# Minibinder mutations against an HxlR family regulator

The target is an HxlR family transcriptional regulator from Alphaproteobacteria.

Target sequence: MAKRHTHTCPIAGVLNIFGDNWTWLIIREAFYGATRFSEIMRNTGIARNVLSERLERLLEEGILMREDVGANGTRYAYVLTDKGETLYPVLLALHQWGNTHVYGPGNEPVLLVEKATGLPLKPLAPIGSNGSPLSRADILTKPGPSASLATQRRLAEAARQPLE

Starting binder: MSKLKLTKEQEKKYNKLKKAMSEKSRKKFEKLMEKLIEKGVNSVLVDYLLENFMDMLEKGATDEEVLEQIKKFIKELEQ

Structure prediction before any mutation:
């Protein structure tokens, strides 16, 4: 179970939601169309009390919402919100990295292909202002408006250290 | 000690469940649900449990089978 991070960092903030063994698998199930508690539990193997805690967190974060799908309000589906839908590129990046480095080319358990062509997706890359893909060397990390003093110091320190 | 309050929707489901059981089973069910809630279950788990128990009764489970199932859930939480 992941501890909560308290420093100002977008990655730390993400880990406060997704920094455990199960929450990304719950998100995967939501994108696969599994909406019921029992479906998610069965497909992931998450213990009942842990799944309820993770779902409650995802509801609180506005990533999932409950839909009443039963007669007389007896059944709930857990579905992605608009905010939750924005996680798809993140899940895709995890998927591509896992296929390449955990399983290896030719041993992929699950493939993502372009529907129209059947061809594999190209690797995700950020896109520059001119529409061209960027590499890490093209990207600068700098303090944002809410950067704590600790974050400002860390980024200044990182900017002074040469790559060898 | 902070205890989970049932939502209006959860209370309605809980009352419907109790009415579907015999008076003897209802009293046992109430005590077991109180014990479950004291374990600190959240609203999502309560929704799941109420749905599960209602589904069992709708599919012909006996009151005794529901009571055994809730005892099983309590045991899971104690581990």
């Amino acid at each position: 179970m992941a501890k909560r991070h308290t420093h100002t960092c977008p990655i730390a903030g993400v880990l406060n939601i997704f920094g455990d063994n199960w929450t990304w698998l719950i998100i995967r199930e939501a994108f696969y169309g599994a909406t019921r508690f029992s479906e998610i539990m069965r497909n992931t193997g998450i213990a009942r009390n842990v799944l309820s805690e993770r779902l409650e967190r995802l509801l609180e974060e506005g990533i999932l919402m409950r839909e009443d799908v039963g007669a007389n309000g007896t059944r709930y589906a857990y579905v992605l919100t608009d905010k939750g839908e924005t996680l798809y590129p993140v899940l895709l990046a995890l998927h591509q990295w896992g296929n390449t480095h955990v399983y290896g080319p030719g041993n992929e358990p699950v493939l993502l292909v372009e529907k129209a062509t059947g061809l594999p997706l190209k690797p995700l890359a950020p896109i520059g202002s001119n529409g061209s893909p960027l590499s890490r060397a093209d990207i600068l990390t700098k303090p944002g408006p809410s950067a704590s003093l600790a974050t400002q110091r860390r980024l200044a320190e990182a900017a002074r250290q040469p790559l060898e | 000690m902070s205890k989970l309050k049932l939502t209006k929707e959860q209370e309605k489901k809980y009352n419907k469940l109790k009415k579907a059981m015999s008076e003897k089973s209802r009293k046992k069910f109430e005590k077991l649900m109180e014990k479950l809630i004291e374990k600190g279950v959240n609203s999502v788990l309560v929704d799941y449990l109420l749905e599960n128990f209602m589904d069992m009764l709708e599919k012909g489970a006996t009151d005794e089978e529901v009571l055994e199932q809730i005892k099983k859930f309590i045991k899971e939480l104690e581990q």

All complexes described here are computed models, and the binding outcomes are predictions drawn from them, not measurements.

## Round 1: E51D

Binder E51, on helix 3, forms a salt bridge with target R36, lies against T74 and R75, and hydrogen-bonds to the Y76 backbone. In the E51D variant, predicted recognition of the target is poorer, so the starting design remains the incumbent. No reliable complex emerges. Aspartate keeps the charge but is one carbon shorter, which may matter in this setting.

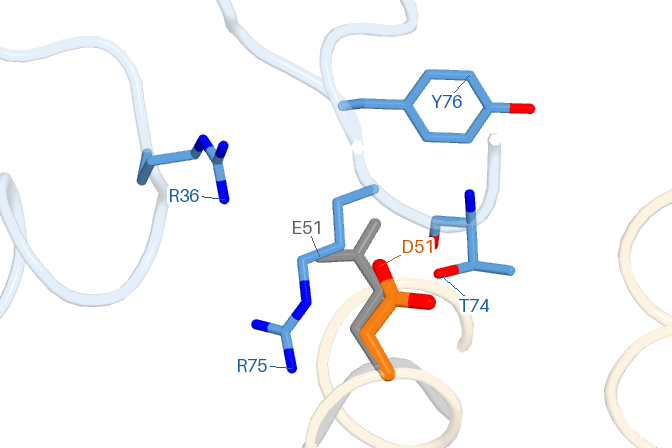
Binder E51D with target R36, T74, R75 and Y76; close-ups show the old side chain in gray, the new in orange and the target's residues in blue. Dashes in these pictures mark polar contacts in a single prediction; a bond that most other predictions lack is treated as absent in the text.

## Round 2: D55Y

Binder D55, further along helix 3, pairs with target R75. The predicted call for D55Y is that it greatly reduces binding. The binder cannot be placed with confidence, plausibly because a bulky neutral ring cannot replace the salt bridge.

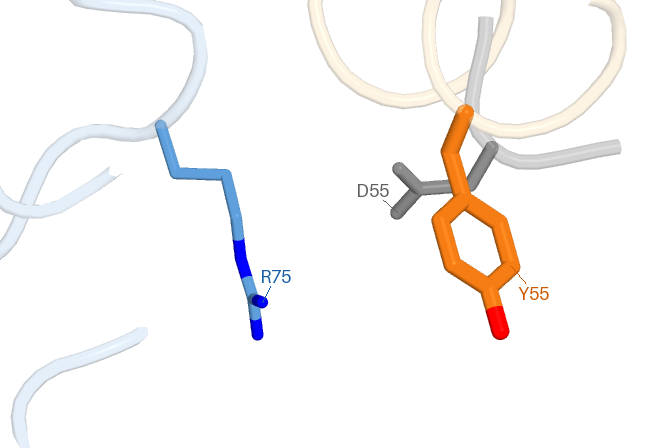
Binder D55Y beside target R75.

## Round 3: Y48Q and E51F

Binder Y48, on helix 3, rests against target F37 and R48, while E51 bridges to target R36. With Y48Q and E51F, modelled association is strongly disfavored relative to the incumbent. The pose becomes uncertain. Aromatic packing and a charge pair are removed together, so their costs cannot be separated.

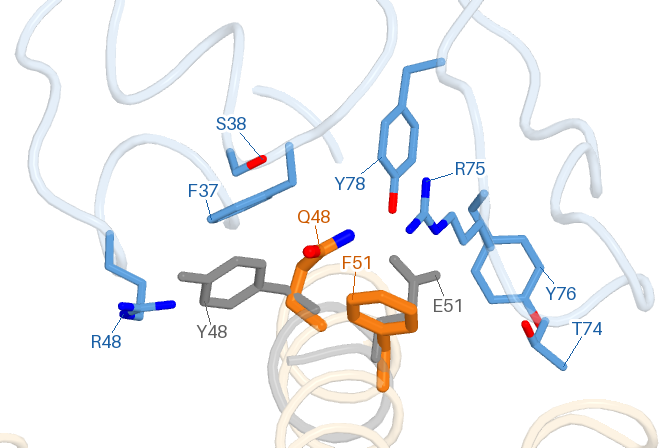
Binder E51F and Y48Q with target F37, R48, R75, Y76 and nearby residues.

## Round 4: D55N

D55N puts an amide in place of the binder carboxylate that pairs with target R75. The predicted outcome against the incumbent is a loss, with no dependable pose. Asparagine is nearly the same size, which points to charge as the missing property.

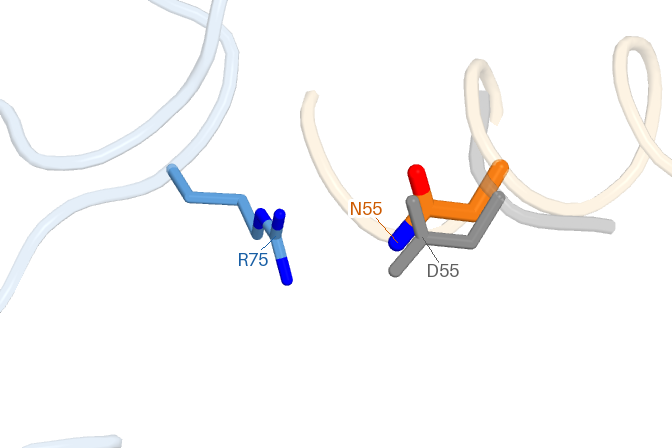
Binder D55N beside target R75.

## Round 5: K13R

Binder K13, on helix 1, leans on target loop residue T74. Where K13R is made, predicted affinity climbs, and this variant becomes the incumbent. R13 still contacts T74, and binder E9 gains a hydrogen bond to that threonine. The broader guanidinium group may help seat helix 1 against the loop.

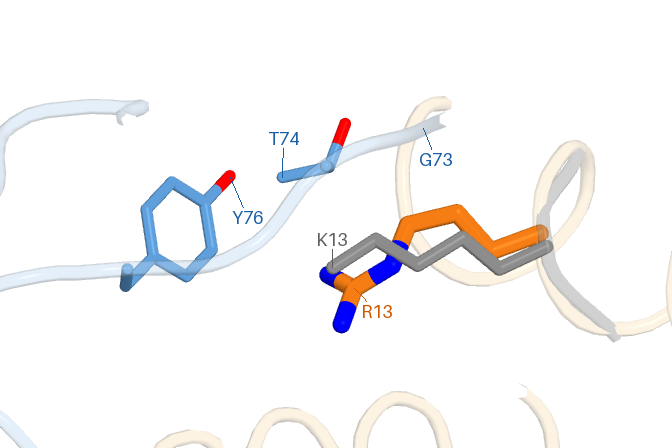
Binder K13R with target G73, T74 and Y76.

## Round 6: K16L

Binder K16, on helix 1, only grazes target N72 and G73. In the K16L variant, computed recognition is poorer. L16 makes no lasting contact, and although binder R13 now reaches target Y76, the bond from E9 to target T74 disappears. A small shift of helix 1 may be responsible.

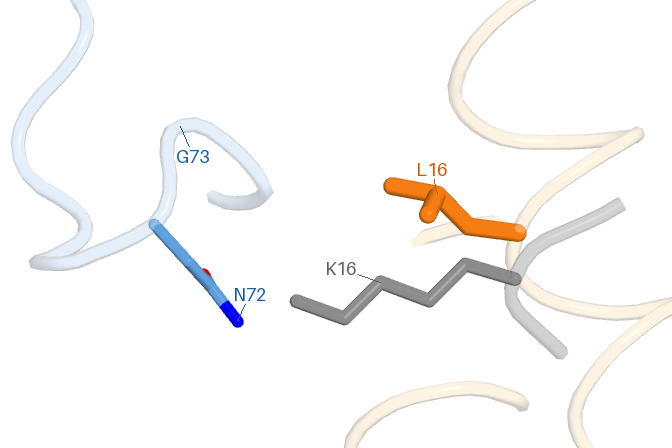
Binder K16L near target N72 and G73.

## Round 7: L45D and D55P

Binder L45, on helix 3, contacts target R48 and S52, and D55 both touches and pairs with target R75. The prediction for L45D with D55P is sharply reduced binding, and no convincing complex forms. Aspartate gives up nonpolar packing, while proline removes a charge and tends to disrupt helices. Either could account for the result.

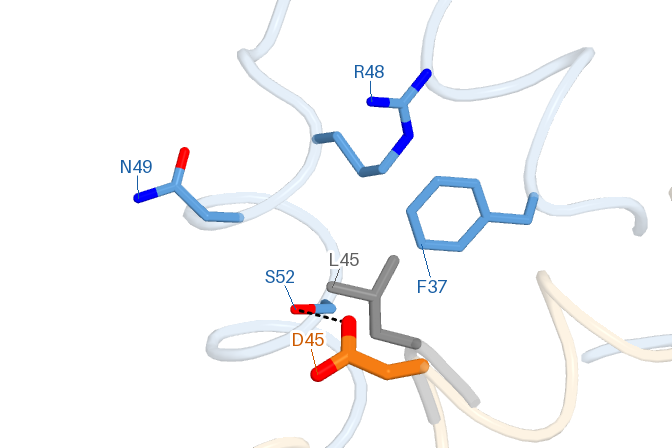
Binder L45D with target F37, R48, N49 and S52.

## Round 8: E51L and E58D

Binder E51 pairs with target R36, and E58, also on helix 3, with target R75. For the binder carrying E51L and E58D, predicted association is heavily disfavored. Its placement is unresolved. Leucine cannot form a salt bridge and the shorter aspartate may fall short of R75, but neither effect is isolated.

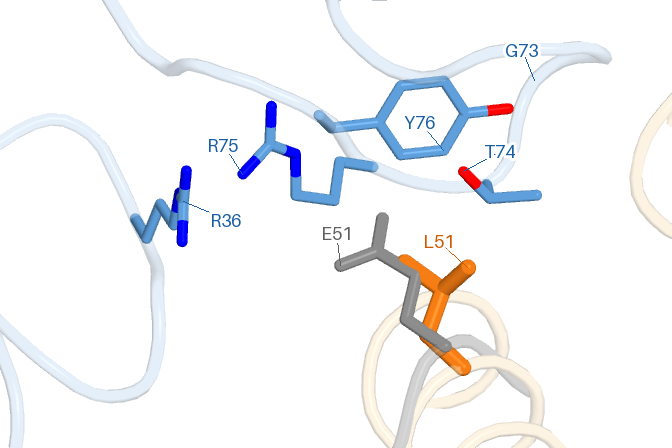
Binder E51L with target R36 and G73 through Y76.

## Round 9: L45Y and F73M

Binder L45 lies against target R48 and S52, and F73, on helix 4, also touches that arginine. The computed outcome for L45Y with F73M is a gain, and both join K13R in the incumbent. Y45 keeps leucine's contacts and adds target N49, while M73 stays on R48. The larger ring may cover this polar helix better, with flexible methionine accommodating it, though the credit belongs to the pair.

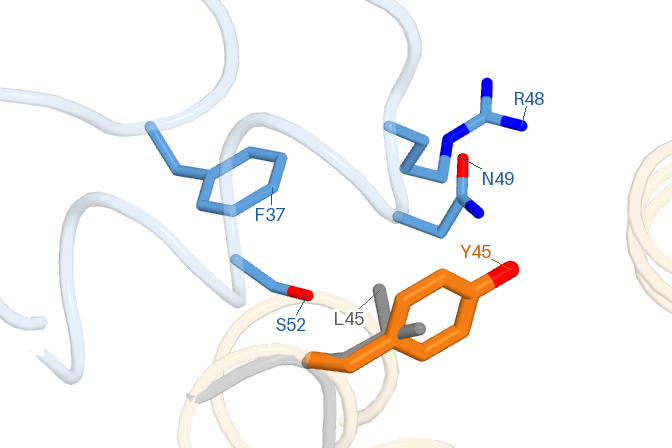
Binder L45Y with target F37, R48, N49 and S52.

## Round 10: E51R

Binder E51 still engages target R36, R75 and the Y76 backbone. With the charge reversed by E51R, predicted affinity falls steeply. No trustworthy pose is found, probably because the new arginine is repelled by the two target arginines.

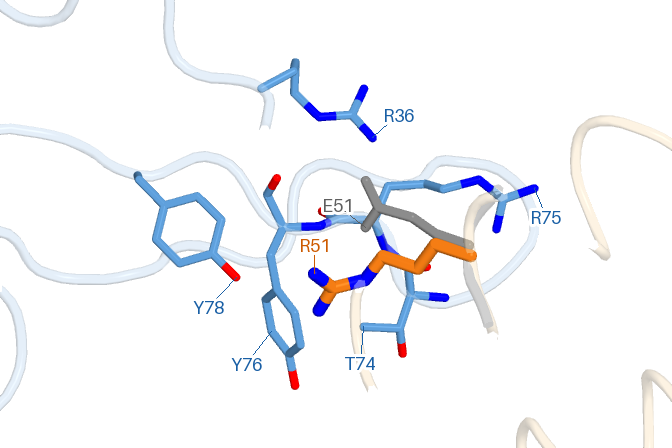
Binder E51R, overlaid on the earlier design's pose, with target R36, T74, R75, Y76 and Y78.

## Round 11: D55N

D55N returns on the current incumbent, where binder D55 lies against target R75 and forms a salt bridge with it. Modelled recognition is poorer. N55 has no persistent target contact, and binder M54 and E58 also lose hold of R75. The charge at position 55 seems to keep that arginine in place for its neighbors.

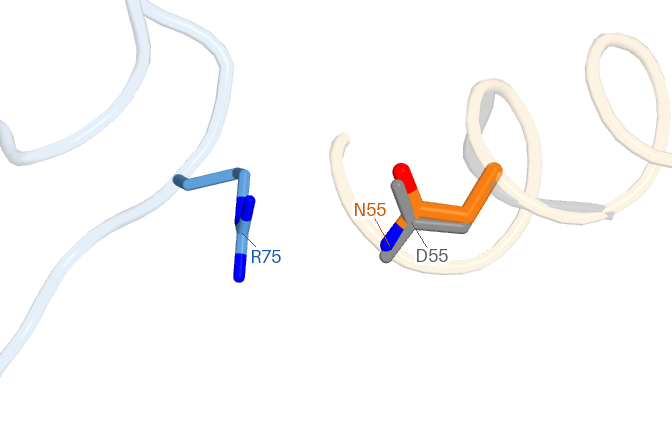
Binder D55N and target R75.

## Round 12: D55T

D55T replaces the same binder partner of target R75 with a small hydroxyl-bearing residue. The predicted call is reduced binding. T55 hydrogen-bonds to R75, but binder M54 no longer touches the arginine. A neutral hydrogen bond appears to be an inadequate substitute for the ion pair.

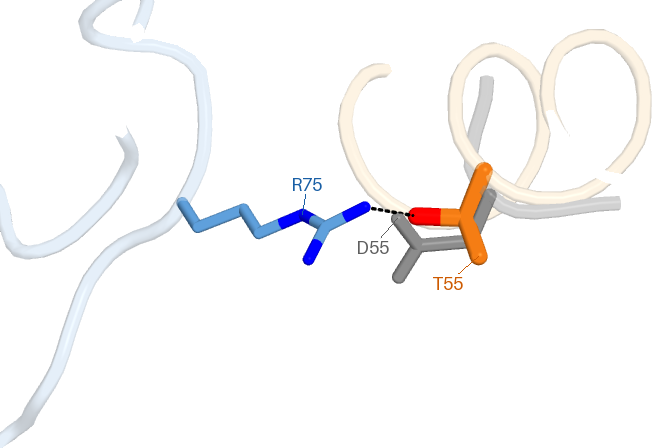
Binder D55T beside target R75.

## Round 13: R13F and M54I

Binder R13 touches target T74, and M54, on helix 3, touches target R75. With R13F and M54I, computed association is disfavored relative to the incumbent. Both new side chains settle on T74, while binder E51 loses its bond to the target Y76 backbone and D55 stops packing on R75. Together the mutations may disturb the fit along this loop.

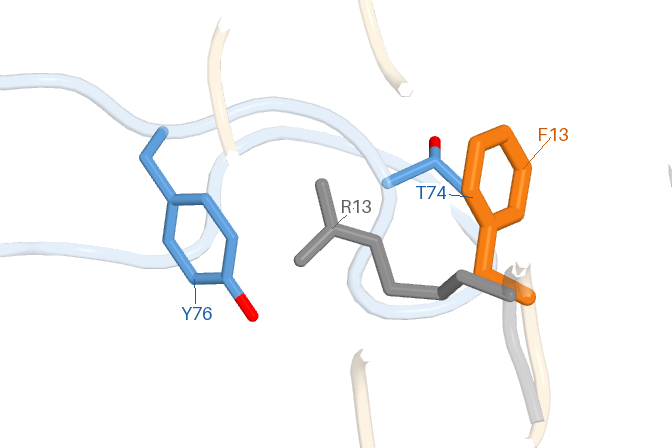
Binder R13F with target T74 and Y76.

## Round 14: V44S

Binder V44, early in helix 3, nestles among target F37, S52, L55 and E56. The predicted outcome for V44S is a large loss, with no well-defined complex. Serine is smaller and polar, so it probably leaves the hydrophobic surface of F37 and L55 poorly covered.

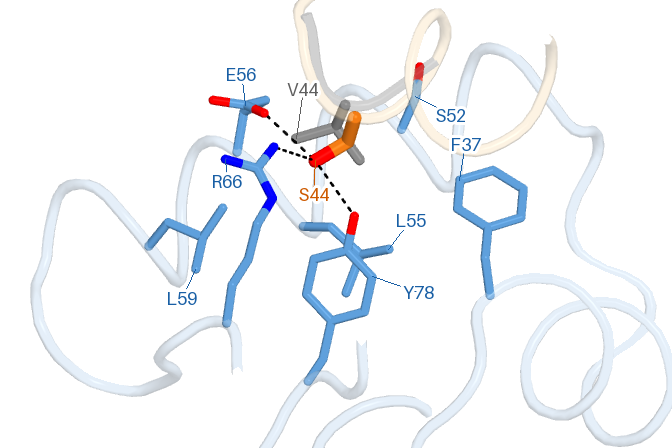
Binder V44S among target F37, S52, L55, E56, L59, R66 and Y78.

## Round 15: E9R and R13Y

On helix 1, binder E9 hydrogen-bonds to target T74 and Y76, and R13 rests on T74. Where E9R and R13Y are made, expected affinity slips. R9 forms a salt bridge with target D68 and bonds to Y76 and the T74 backbone, while Y13 bonds to the target G73 backbone and touches T74. Binder M54 and D55, however, stop packing against target R75. The new bonds may come at the expense of helix 3's fit.

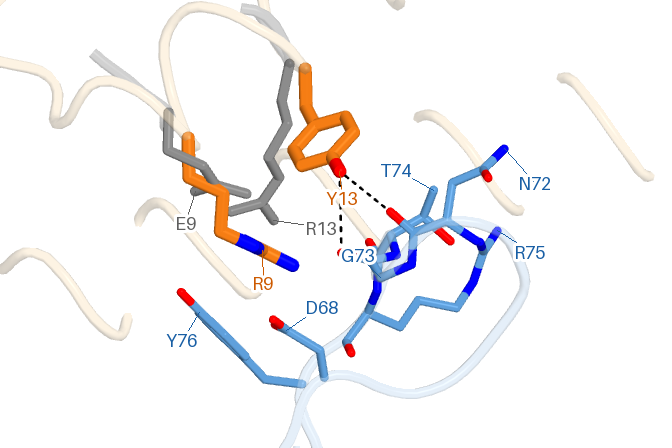
Binder E9R and R13Y with target D68 and N72 through Y76.

## Round 16: E51D

E51D is now made alongside K13R, L45Y and F73M, where binder E51 contacts target R36, R75 and the Y76 backbone. Predicted recognition is better, and the variant becomes the incumbent. D51 keeps all these contacts. Binder R13 gains a bond to the target T74 backbone, though it also approaches the like-charged target R75, which binder M54 no longer touches. The contacts do not fully explain the reversal from round 1; the preferred length of this acid apparently depends on the surrounding mutations.

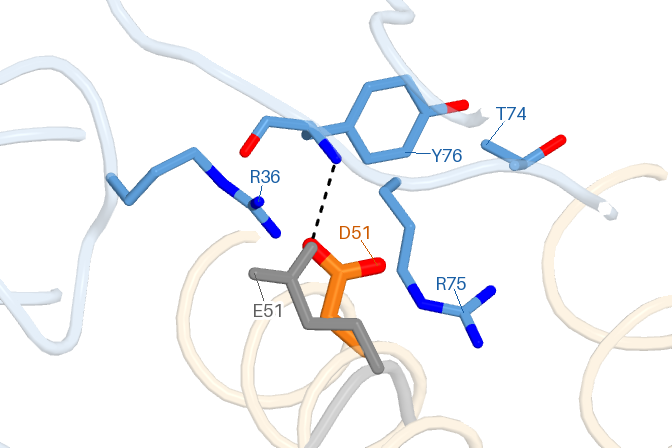
Binder E51D with target R36, T74, R75 and Y76.

## Round 17: D47M

Binder D47, on helix 3, forms a salt bridge with target R66 and lies against target Y76. The prediction for D47M is greatly reduced binding. M47 keeps the Y76 contact but not the bridge, and binder D51 loses its own bridge to target R36. Binder R13 moves away from target R75 to engage D68, G73 and Y76, which seemingly cannot offset the lost charge pairs.

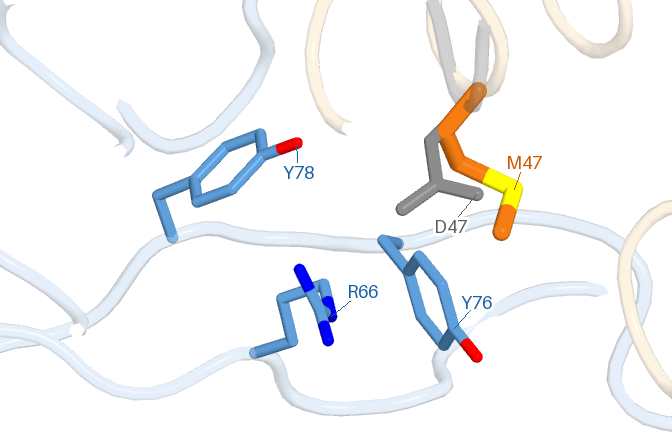
Binder D47M with target R66, Y76 and Y78.

## Round 18: E76Y

Binder E76, on helix 4, pairs with target R48. For the binder carrying E76Y, modelled association is strongly disfavored relative to the incumbent. No credible pose results, suggesting that R48 needs a countercharge as well as the side chains already packed around it.

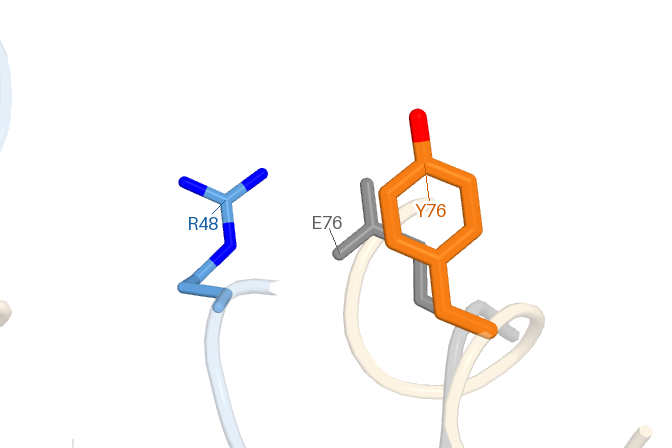
Binder E76Y, overlaid on the earlier design's pose, beside target R48.

## The resulting design

The best design is the round 16 variant, carrying K13R, L45Y, E51D and F73M. Its interface is modelled with confidence, and it is predicted to bind far better than the start.

Final binder: MSKLKLTKEQEKRYNKLKKAMSEKSRKKFEKLMEKLIEKGVNSVYVDYLLDNFMDMLEKGATDEEVLEQIKKMIKELEQ

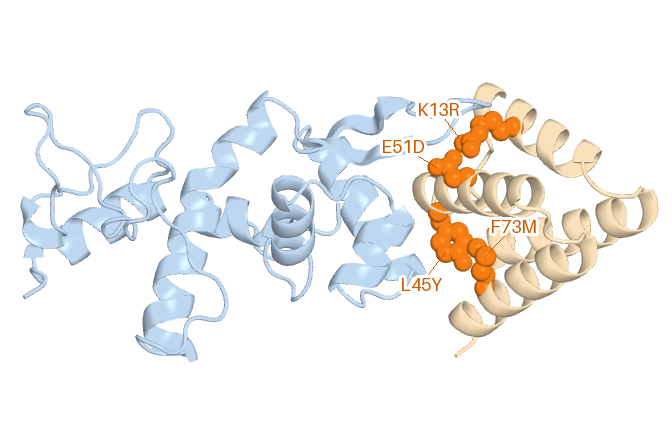
The final complex, with the target in pale blue, the binder in pale orange and side chains that differ from the start as orange spheres.

## What the target wants

The predictions favor acidic binder residues facing the target's arginines: D47 and E9 for R66, D51 for R36, D55 and E58 for R75, and E76 for R48. Position 55 does best as aspartate among the residues tried, while the choice of acid at 51 depends on context.

They also favor a compact hydrophobic residue at binder 44, which ends up against target F37, L55 and Y78. Binder Y45, Y48 and M73 surround target R48, although none is tested alone. Binder N42 bonds to target S52 and E56, and L77 touches target N49, but neither is varied. On helix 1, arginine at 13 suits the target's T74 loop, and lysine at 16 fares better than leucine.

The changes to avoid, according to the models, are removing the charge at binder 47, 51, 55 or 76, making 44 small and polar, and adding helix 1 contacts at the cost of helix 3's hold on target R75.